Q: The target is an IS110 family transposase from Staphylococcus, possibly just one domain of it: MNYLGVDISKRSSVVAHYHNDQFQREFTIQNNKNGYNYLLKYLNDLDYLQIIFESTGIYSRGMTRFCRINQINYIEMNPLEAKFRT

The starting binder is a nanobody, numbered sequentially along its chain: QVQLVESGGGLVQAGGSLRLSCAASGFTVSTVNVYWYRQAPGKEREWVAAILPHSGSLRYADSVKGRFTISRDNAKNTVYLQMNSLKPEDTAVYYCNVDYVYSDGSVTLYWGQGTQVTVSA

The predicted pose of the binder on its target:
């Protein structure tokens, strides 16, 4: 089970990758074409993938679109639920 | 240009210690995440430890927790892996790695050449 927790800000996002509950990598992307292209490349060989991020309105829409276009399972959390997990 | 050079590997008896160095050039090591990986013969490369300046965290694989310590010397632009209580199963080539983010948002992975660690019984 590959798991990505994403902390979305206005211009960048911090991605934390876990595999079978073990930390693998944490990295930053810019919220632009090049950043999302890198994220897609990083995910290319991962099976059983889920992405989780807080719903932050306008700033989280890019991640939602990325997941939908690429058929990636995702969970959008409300701000209270995200606070308990950070 | 971004470059990473590992050093400090060698042959050591079980129970012994080594300190690996990852000397960085072309960027400031304190501003990026730095990872140690290792690869034993016939096995896939596995993650060992990370120093994460964004979150301020040090992370370790379960197999090395309590025995290995990652640290950074900013004056030398170098990351270390202190390896204590070494076991034969720690035998591997050890690599340091960064993902460097350019101003246009592109990301490049940089790897060092690796340093061999051999732990004899």
């Amino acid at each position: 089970m590959n798991y990505l927790g994403v902390d979305i800000s206005k211009r960048s996002s911090v991605v934390a990758h876990y595999h079978n509950d073990q930390f693998q990598r944490e990295f930053t992307i810019q919220n632009n074409k090049n950043g999302y292209n890198y994220l897609l490349k990083y995910l290319n060989d991962l099976d059983y993938l889920q992405i989780i991020f807080e719903s932050t309105g306008i700033y989280s829409r890019g991640m939602t679109r990325f997941c939908r276009i690429n058929q990636i399972n995702y969970i959008e959390m409300n701000p209270l639920e995200a606070k308990f997990r950070t | 240009q971004v470059q990473l050079v590992e050093s400090g590997g060698g042959l050591v008896q079980a129970g012994g210690s080594l300190r690996l160095s990852c000397a960085a050039s072309g960027f400031t090591v304190s501003t990026v995440n730095v990872y140690w990986y290792r690869q034993a013969p016939g096995k896939e490369r596995e993650w060992v430890a990370a120093i994460l300046p964004h979150s301020g965290s040090l992370r370790y694989a379960d197999s090395v927790k309590g025995r290995f310590t990652i640290s950074r010397d900013n004056a030398k632009n170098t990351v270390y892996l202190q390896m204590n209580s070494l076991k034969p199963e720690d035998t591997a080539v050890y690599y340091c790695n960064v993902d460097y983010v350019y101003s246009d948002g592109s990301v490049t992975l940089y790897w060092g050449q690796g340093t061999q660690v051999t732990v004899s019984a």

How does it sit?

A: All structures and binding outcomes here come from computational prediction, not measurement. The nanobody lies along a target strand. Its CDR1 residues Asn33 and Tyr35 hydrogen-bond to the backbone of target Glu26, while its Tyr37, Asn97 and Asp99 hold target Arg25. Binder Trp47, Leu52 and Arg59 gather around target Phe23, and CDR3 reaches the helix carrying target Asn34 and Tyr38.

Q: What happens with the binder swaps p.Tyr35Asp and p.Leu109Gln?

A: They give a much poorer predicted binder, with no reliable pose. Tyr35 rested against target Arg25, and Leu109 in CDR3 grazed target Arg25 and Tyr38. Aspartate might seem to suit an arginine, but losing the ring's packing surface may outweigh the charge.

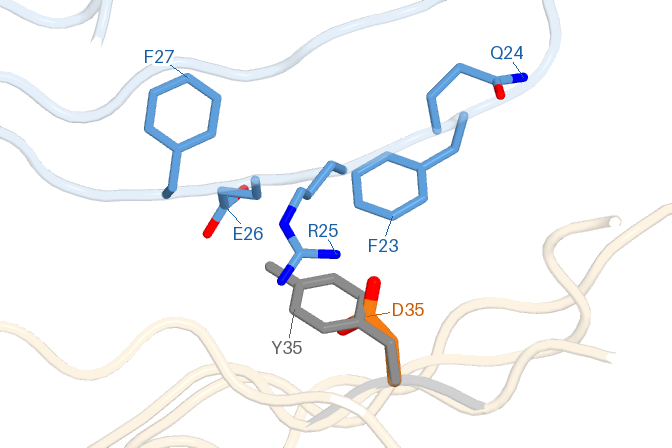
Binder p.Tyr35Asp overlaid on the earlier pose near target Arg25 and Glu26, with the old side chain gray, the new orange and target residues blue. Throughout, dashed lines are the polar contacts of just the one model drawn; the description keeps to bonds found in a majority of the models.

Q: And p.Arg59Ile with p.Gly105Glu?

A: Predicted binding is far poorer, and no convincing placement emerges. Arg59 in CDR2 lay against target Phe23; Gly105 in CDR3 skimmed target Gln30, Asn32, Asn34 and Gly35. Glutamate could crowd that spot, though either swap may be responsible.

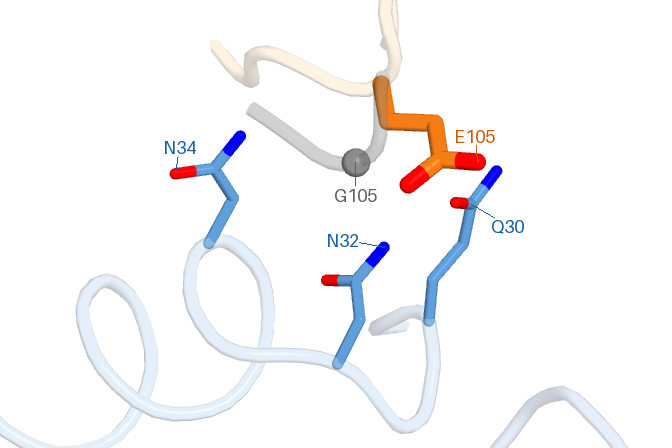
Binder p.Gly105Glu overlaid on the earlier pose, beside target Gln30, Asn32 and Asn34.

Q: How about p.Ser55Tyr and p.Leu109Arg?

A: This is a poorer predicted binder, without a dependable pose. Ser55 in CDR2 hydrogen-bonded to target Glu26, which bulky tyrosine may be unable to do. Arginine at 109 would also bring positive charge near target Arg25.

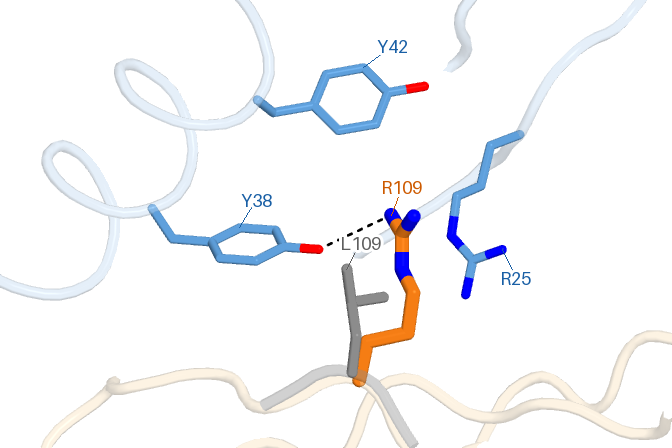
Binder p.Leu109Arg with target Arg25, Tyr38 and Tyr42.

Q: What do p.Arg59Ala and p.Gly105Gln do?

A: The result is a much poorer predicted binder whose position is uncertain. Alanine offers little to cover target Phe23, and glutamine adds bulk near target Gln30. The new side chain at 105 is neutral, so negative charge there cannot explain both this step and the glutamate one.

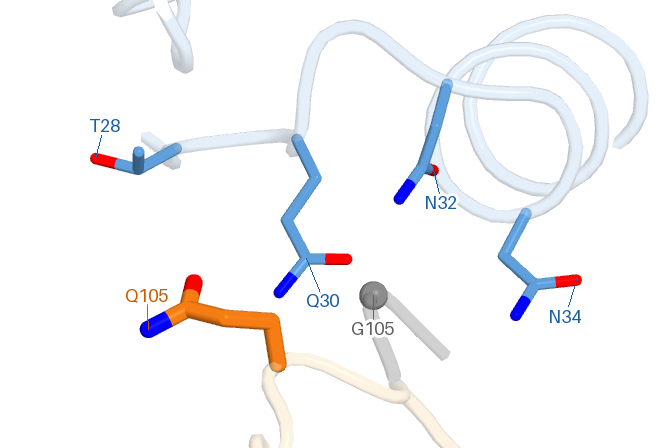
Binder p.Gly105Gln with target Thr28, Gln30, Asn32 and Asn34.

Q: What about p.Pro53Val, p.Val101Thr and p.Leu109Met?

A: Together they make a better predicted binder, which becomes the current lead. Position 53 in CDR2 has no lasting target contact either way. Thr101 in CDR3 brushes target Gln30 as well as Thr28, and Met109 grazes target Arg25 and Tyr38 as leucine did. Such small differences don't explain the gain.

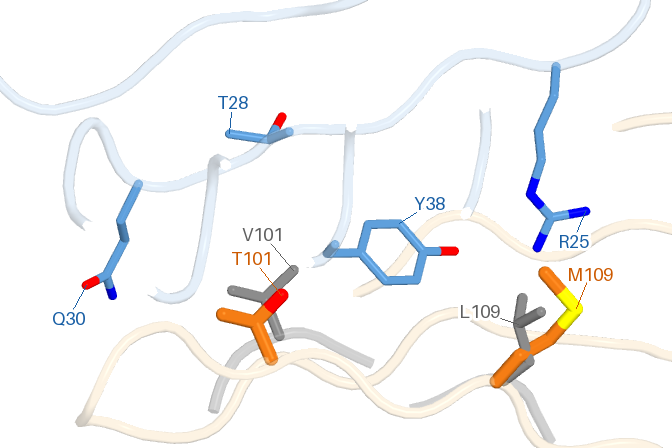
Binder p.Leu109Met and p.Val101Thr with target Arg25, Thr28, Gln30 and Tyr38.

Q: From that lead, what about p.Leu52Val and p.Asn97Leu?

A: Predicted binding becomes much poorer, with no settled pose. Leu52 in CDR2 pressed against target Phe23 and Glu26, which shorter valine may not reach. Leucine's side chain cannot replace the hydrogen bond from Asn97 in CDR3 to target Arg25.

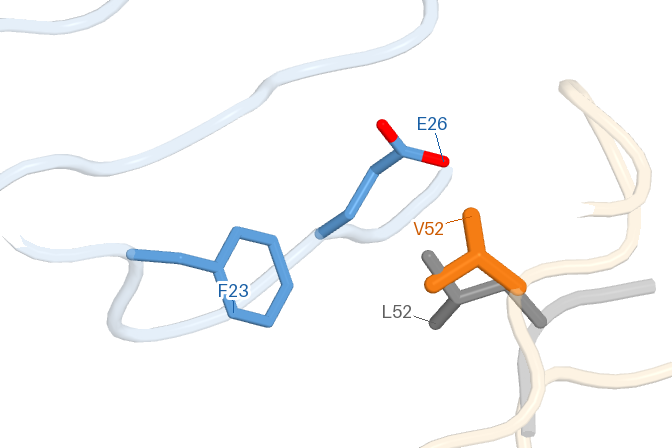
Binder p.Leu52Val with target Phe23 and Glu26.

Q: And p.Tyr35Asp, p.Ala50Ser and p.Ser103Trp together?

A: That variant is a far poorer predicted binder and cannot be placed reliably. Ala50 in CDR2 only brushed target Phe23, as Ser103 in CDR3 did target Gln30. Losing the ring beside target Arg25 is the suspect shared with the first step, though it is never isolated.

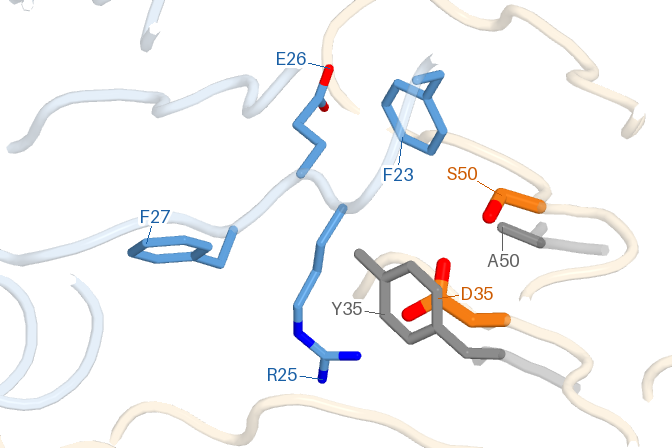
Binder p.Tyr35Asp and p.Ala50Ser with target Phe23, Arg25, Glu26 and Phe27.

Q: What comes of p.Val107Trp with p.Met109Val?

A: A much poorer predicted binder, lacking a trustworthy pose. Val107 in CDR3 sat against target Tyr38, where tryptophan may be too large. Valine at 109 also has less reach toward target Arg25 than methionine.

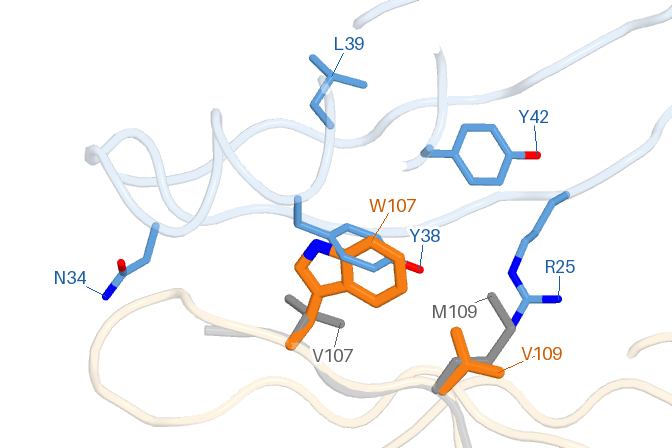
Binder p.Val107Trp and p.Met109Val overlaid on the earlier pose, near target Arg25, Tyr38 and Tyr42.

Q: How do p.Tyr35His and p.His54Arg fare?

A: They yield a much better predicted binder and become part of the current lead. His35 keeps the packing against target Arg25 and the hydrogen bond to the Glu26 backbone. Arg54 in CDR2 touches target Val14, as histidine did. Elsewhere, binder Tyr37 gains a hydrogen bond to the backbone of target Gln24, binder Trp47 meets that same residue, and binder Asp99 meets target Phe27. The smaller ring may let the nanobody settle closer, but neither swap can be credited alone.

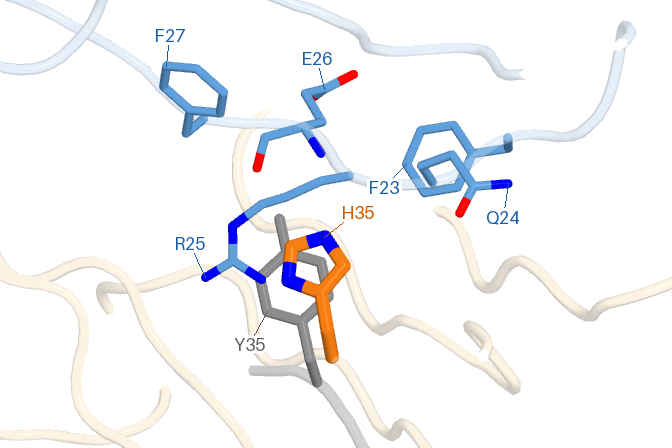
Binder p.Tyr35His with the target strand from Phe23 to Phe27.

Q: What follows from p.Leu52Ser and p.Met109Arg?

A: Predicted binding is far poorer. Ser52 loses target Phe23 and only grazes Glu26. Met109 lay against target Arg25 and Tyr42; arginine hydrogen-bonds to target Tyr38 but puts like charge beside Arg25. Binder Arg59 gains a salt bridge to target Glu26, yet both recent contacts with target Gln24 disappear. New polar bonds apparently don't make up for lost packing and repulsion.

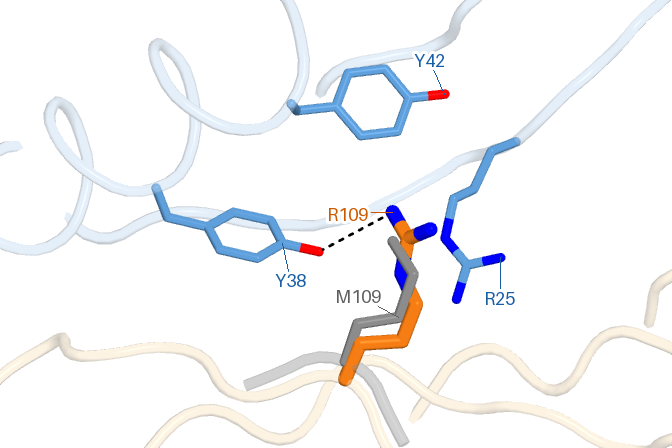
Binder p.Met109Arg with target Arg25, Tyr38 and Tyr42.

Q: And p.Asp99Leu with p.Tyr102Arg?

A: This pair makes a much poorer predicted binder, with no credible pose. Asp99 in CDR3 formed a salt bridge with target Arg25, hydrogen-bonded to target Tyr38 and lay against target Phe27. Leucine supplies neither polar interaction, making it a likelier cause than the swap at Tyr102, which just skimmed target Gln30.

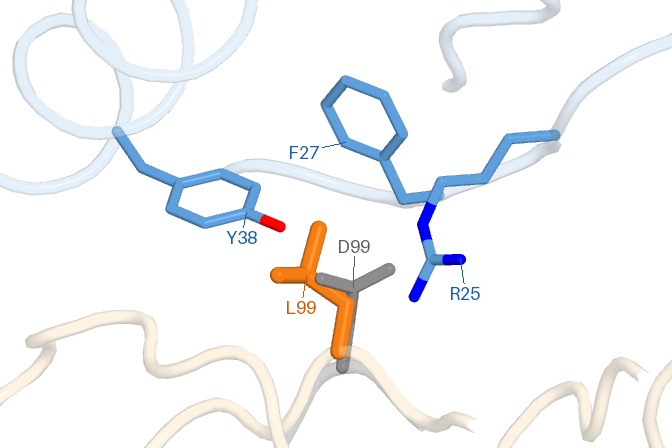
Binder p.Asp99Leu overlaid on the earlier pose, with target Arg25, Phe27 and Tyr38.

Q: What about p.Arg59Thr and p.Gly105Ala?

A: The design is a far poorer predicted binder. Thr59 keeps only a faint touch on target Phe23. Ala105 presses against target Gln30, while binder Ser106 loses target Asn34. Even a methyl group may shift this loop, although the weakened Phe23 contact could matter as much.

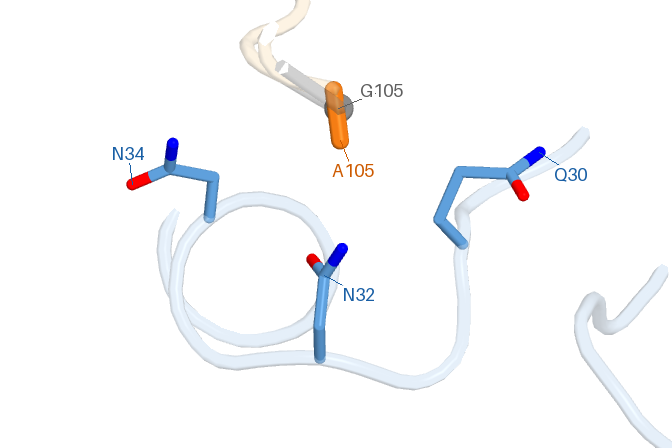
Binder p.Gly105Ala with target Gln30, Asn32 and Asn34.

Q: How do p.Asp104Gly and p.Ser106Val turn out?

A: They produce a better predicted binder, now the current lead. Asp104 bonded to target Asn34 through its backbone; Gly104 does so with both target Asn32 and Asn34. Val106 rests on target Asn34, as serine did. Glycine's flexibility may help the CDR3 backbone fit, though valine could contribute too.

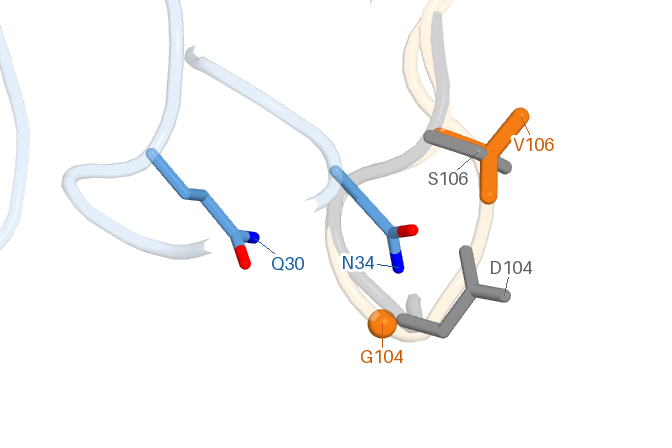
Binder p.Asp104Gly and p.Ser106Val with target Gln30 and Asn34.

Q: What happens with p.Asn97Arg and p.Gly105Ser?

A: Predicted binding is much poorer, and the pose is unresolved. Arginine would replace a hydrogen-bond partner of target Arg25 with a like charge. Serine may disturb the backbone hydrogen bond that Gly105 makes to target Gln30 in the current lead.

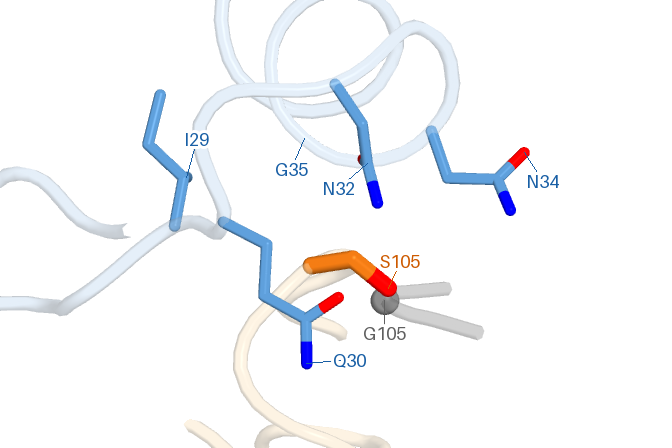
Binder p.Gly105Ser overlaid on the earlier pose, near target Gln30, Asn32 and Asn34.

Q: And p.Arg54Tyr with p.Gly104His?

A: That gives a poorer predicted binder. In the current lead, Arg54 forms a salt bridge with target Asp7 besides touching Val14; tyrosine holds neither. His104 keeps the backbone bond to target Asn34 but loses the one to Asn32. Either loss could contribute.

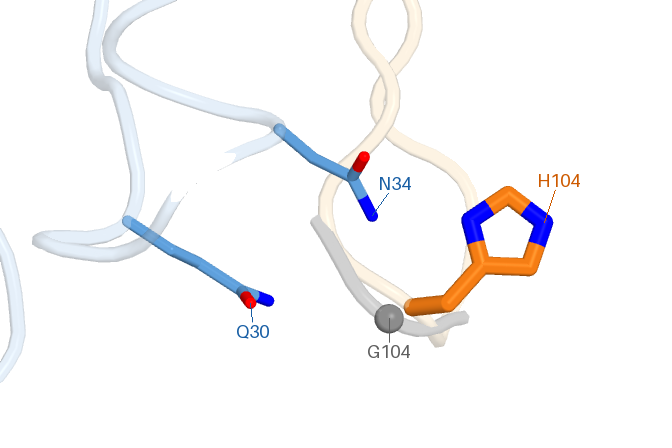
Binder p.Gly104His with target Gln30 and Asn34.

Q: What do p.Arg54Lys and p.Met109Glu do?

A: They leave a far poorer predicted binder with no reliable placement. Lysine retains the charge but may not match arginine's reach to target Asp7. Glutamate could attract target Arg25, yet gives up methionine's nonpolar packing against it and target Tyr42.

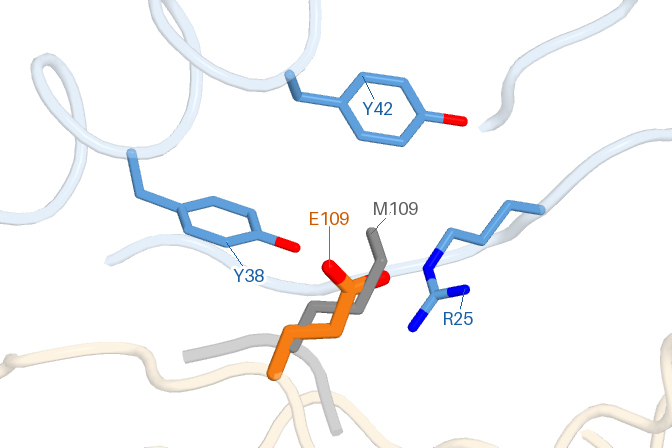
Binder p.Met109Glu with target Arg25, Tyr38 and Tyr42.

Q: How about p.Ala50Pro and p.Asp99Asn?

A: The outcome is a much poorer predicted binder, with its pose in doubt. Asparagine keeps aspartate's shape but lacks the charge for a salt bridge to target Arg25. Proline may also distort the binder backbone where Ala50 brushed target Phe23.

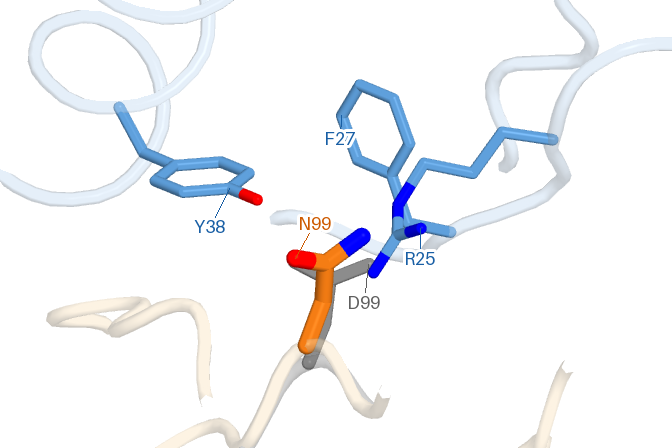
Binder p.Asp99Asn overlaid on the earlier pose, with target Arg25, Phe27 and Tyr38.

Q: Which design is best overall?

A: The current lead, carrying p.Tyr35His, p.Pro53Val, p.His54Arg, p.Val101Thr, p.Asp104Gly, p.Ser106Val and p.Leu109Met. It is a much better predicted binder than the start, with a confidently modelled interface.

Its sequence is: QVQLVESGGGLVQAGGSLRLSCAASGFTVSTVNVHWYRQAPGKEREWVAAILVRSGSLRYADSVKGRFTISRDNAKNTVYLQMNSLKPEDTAVYYCNVDYTYSGGVVTMYWGQGTQVTVSA

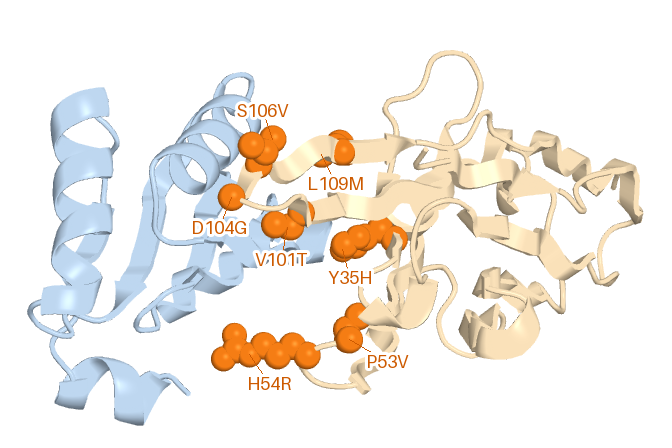
The whole final complex, with the target pale blue, the binder pale orange and side chains that differ from the start as orange spheres.

Q: What does this target want from a binder?

A: The predictions favor surrounding target Arg25 with a ring at binder position 35, hydrogen-bond partners at 37 and 97, aspartate at 99 and flexible, nonpolar methionine at 109. Binder Asn33, His35 and Tyr37 secure the target strand's backbone. Target Phe23 suits broad cover from binder Trp47, Leu52 and Arg59, while binder Arg54 pairs with target Asp7. In CDR3, glycines at 104 and 105 offer backbone hydrogen bonds, and valines at 106 and 107 rest on target Asn34 and Tyr38.

Since swaps always come in groups, single-position preferences remain inferences. The predictions argue against positive charge beside target Arg25, removing the charge at binder position 99, shortening binder residues 52 or 59, replacing binder Gly105, and putting a bulky ring at 107.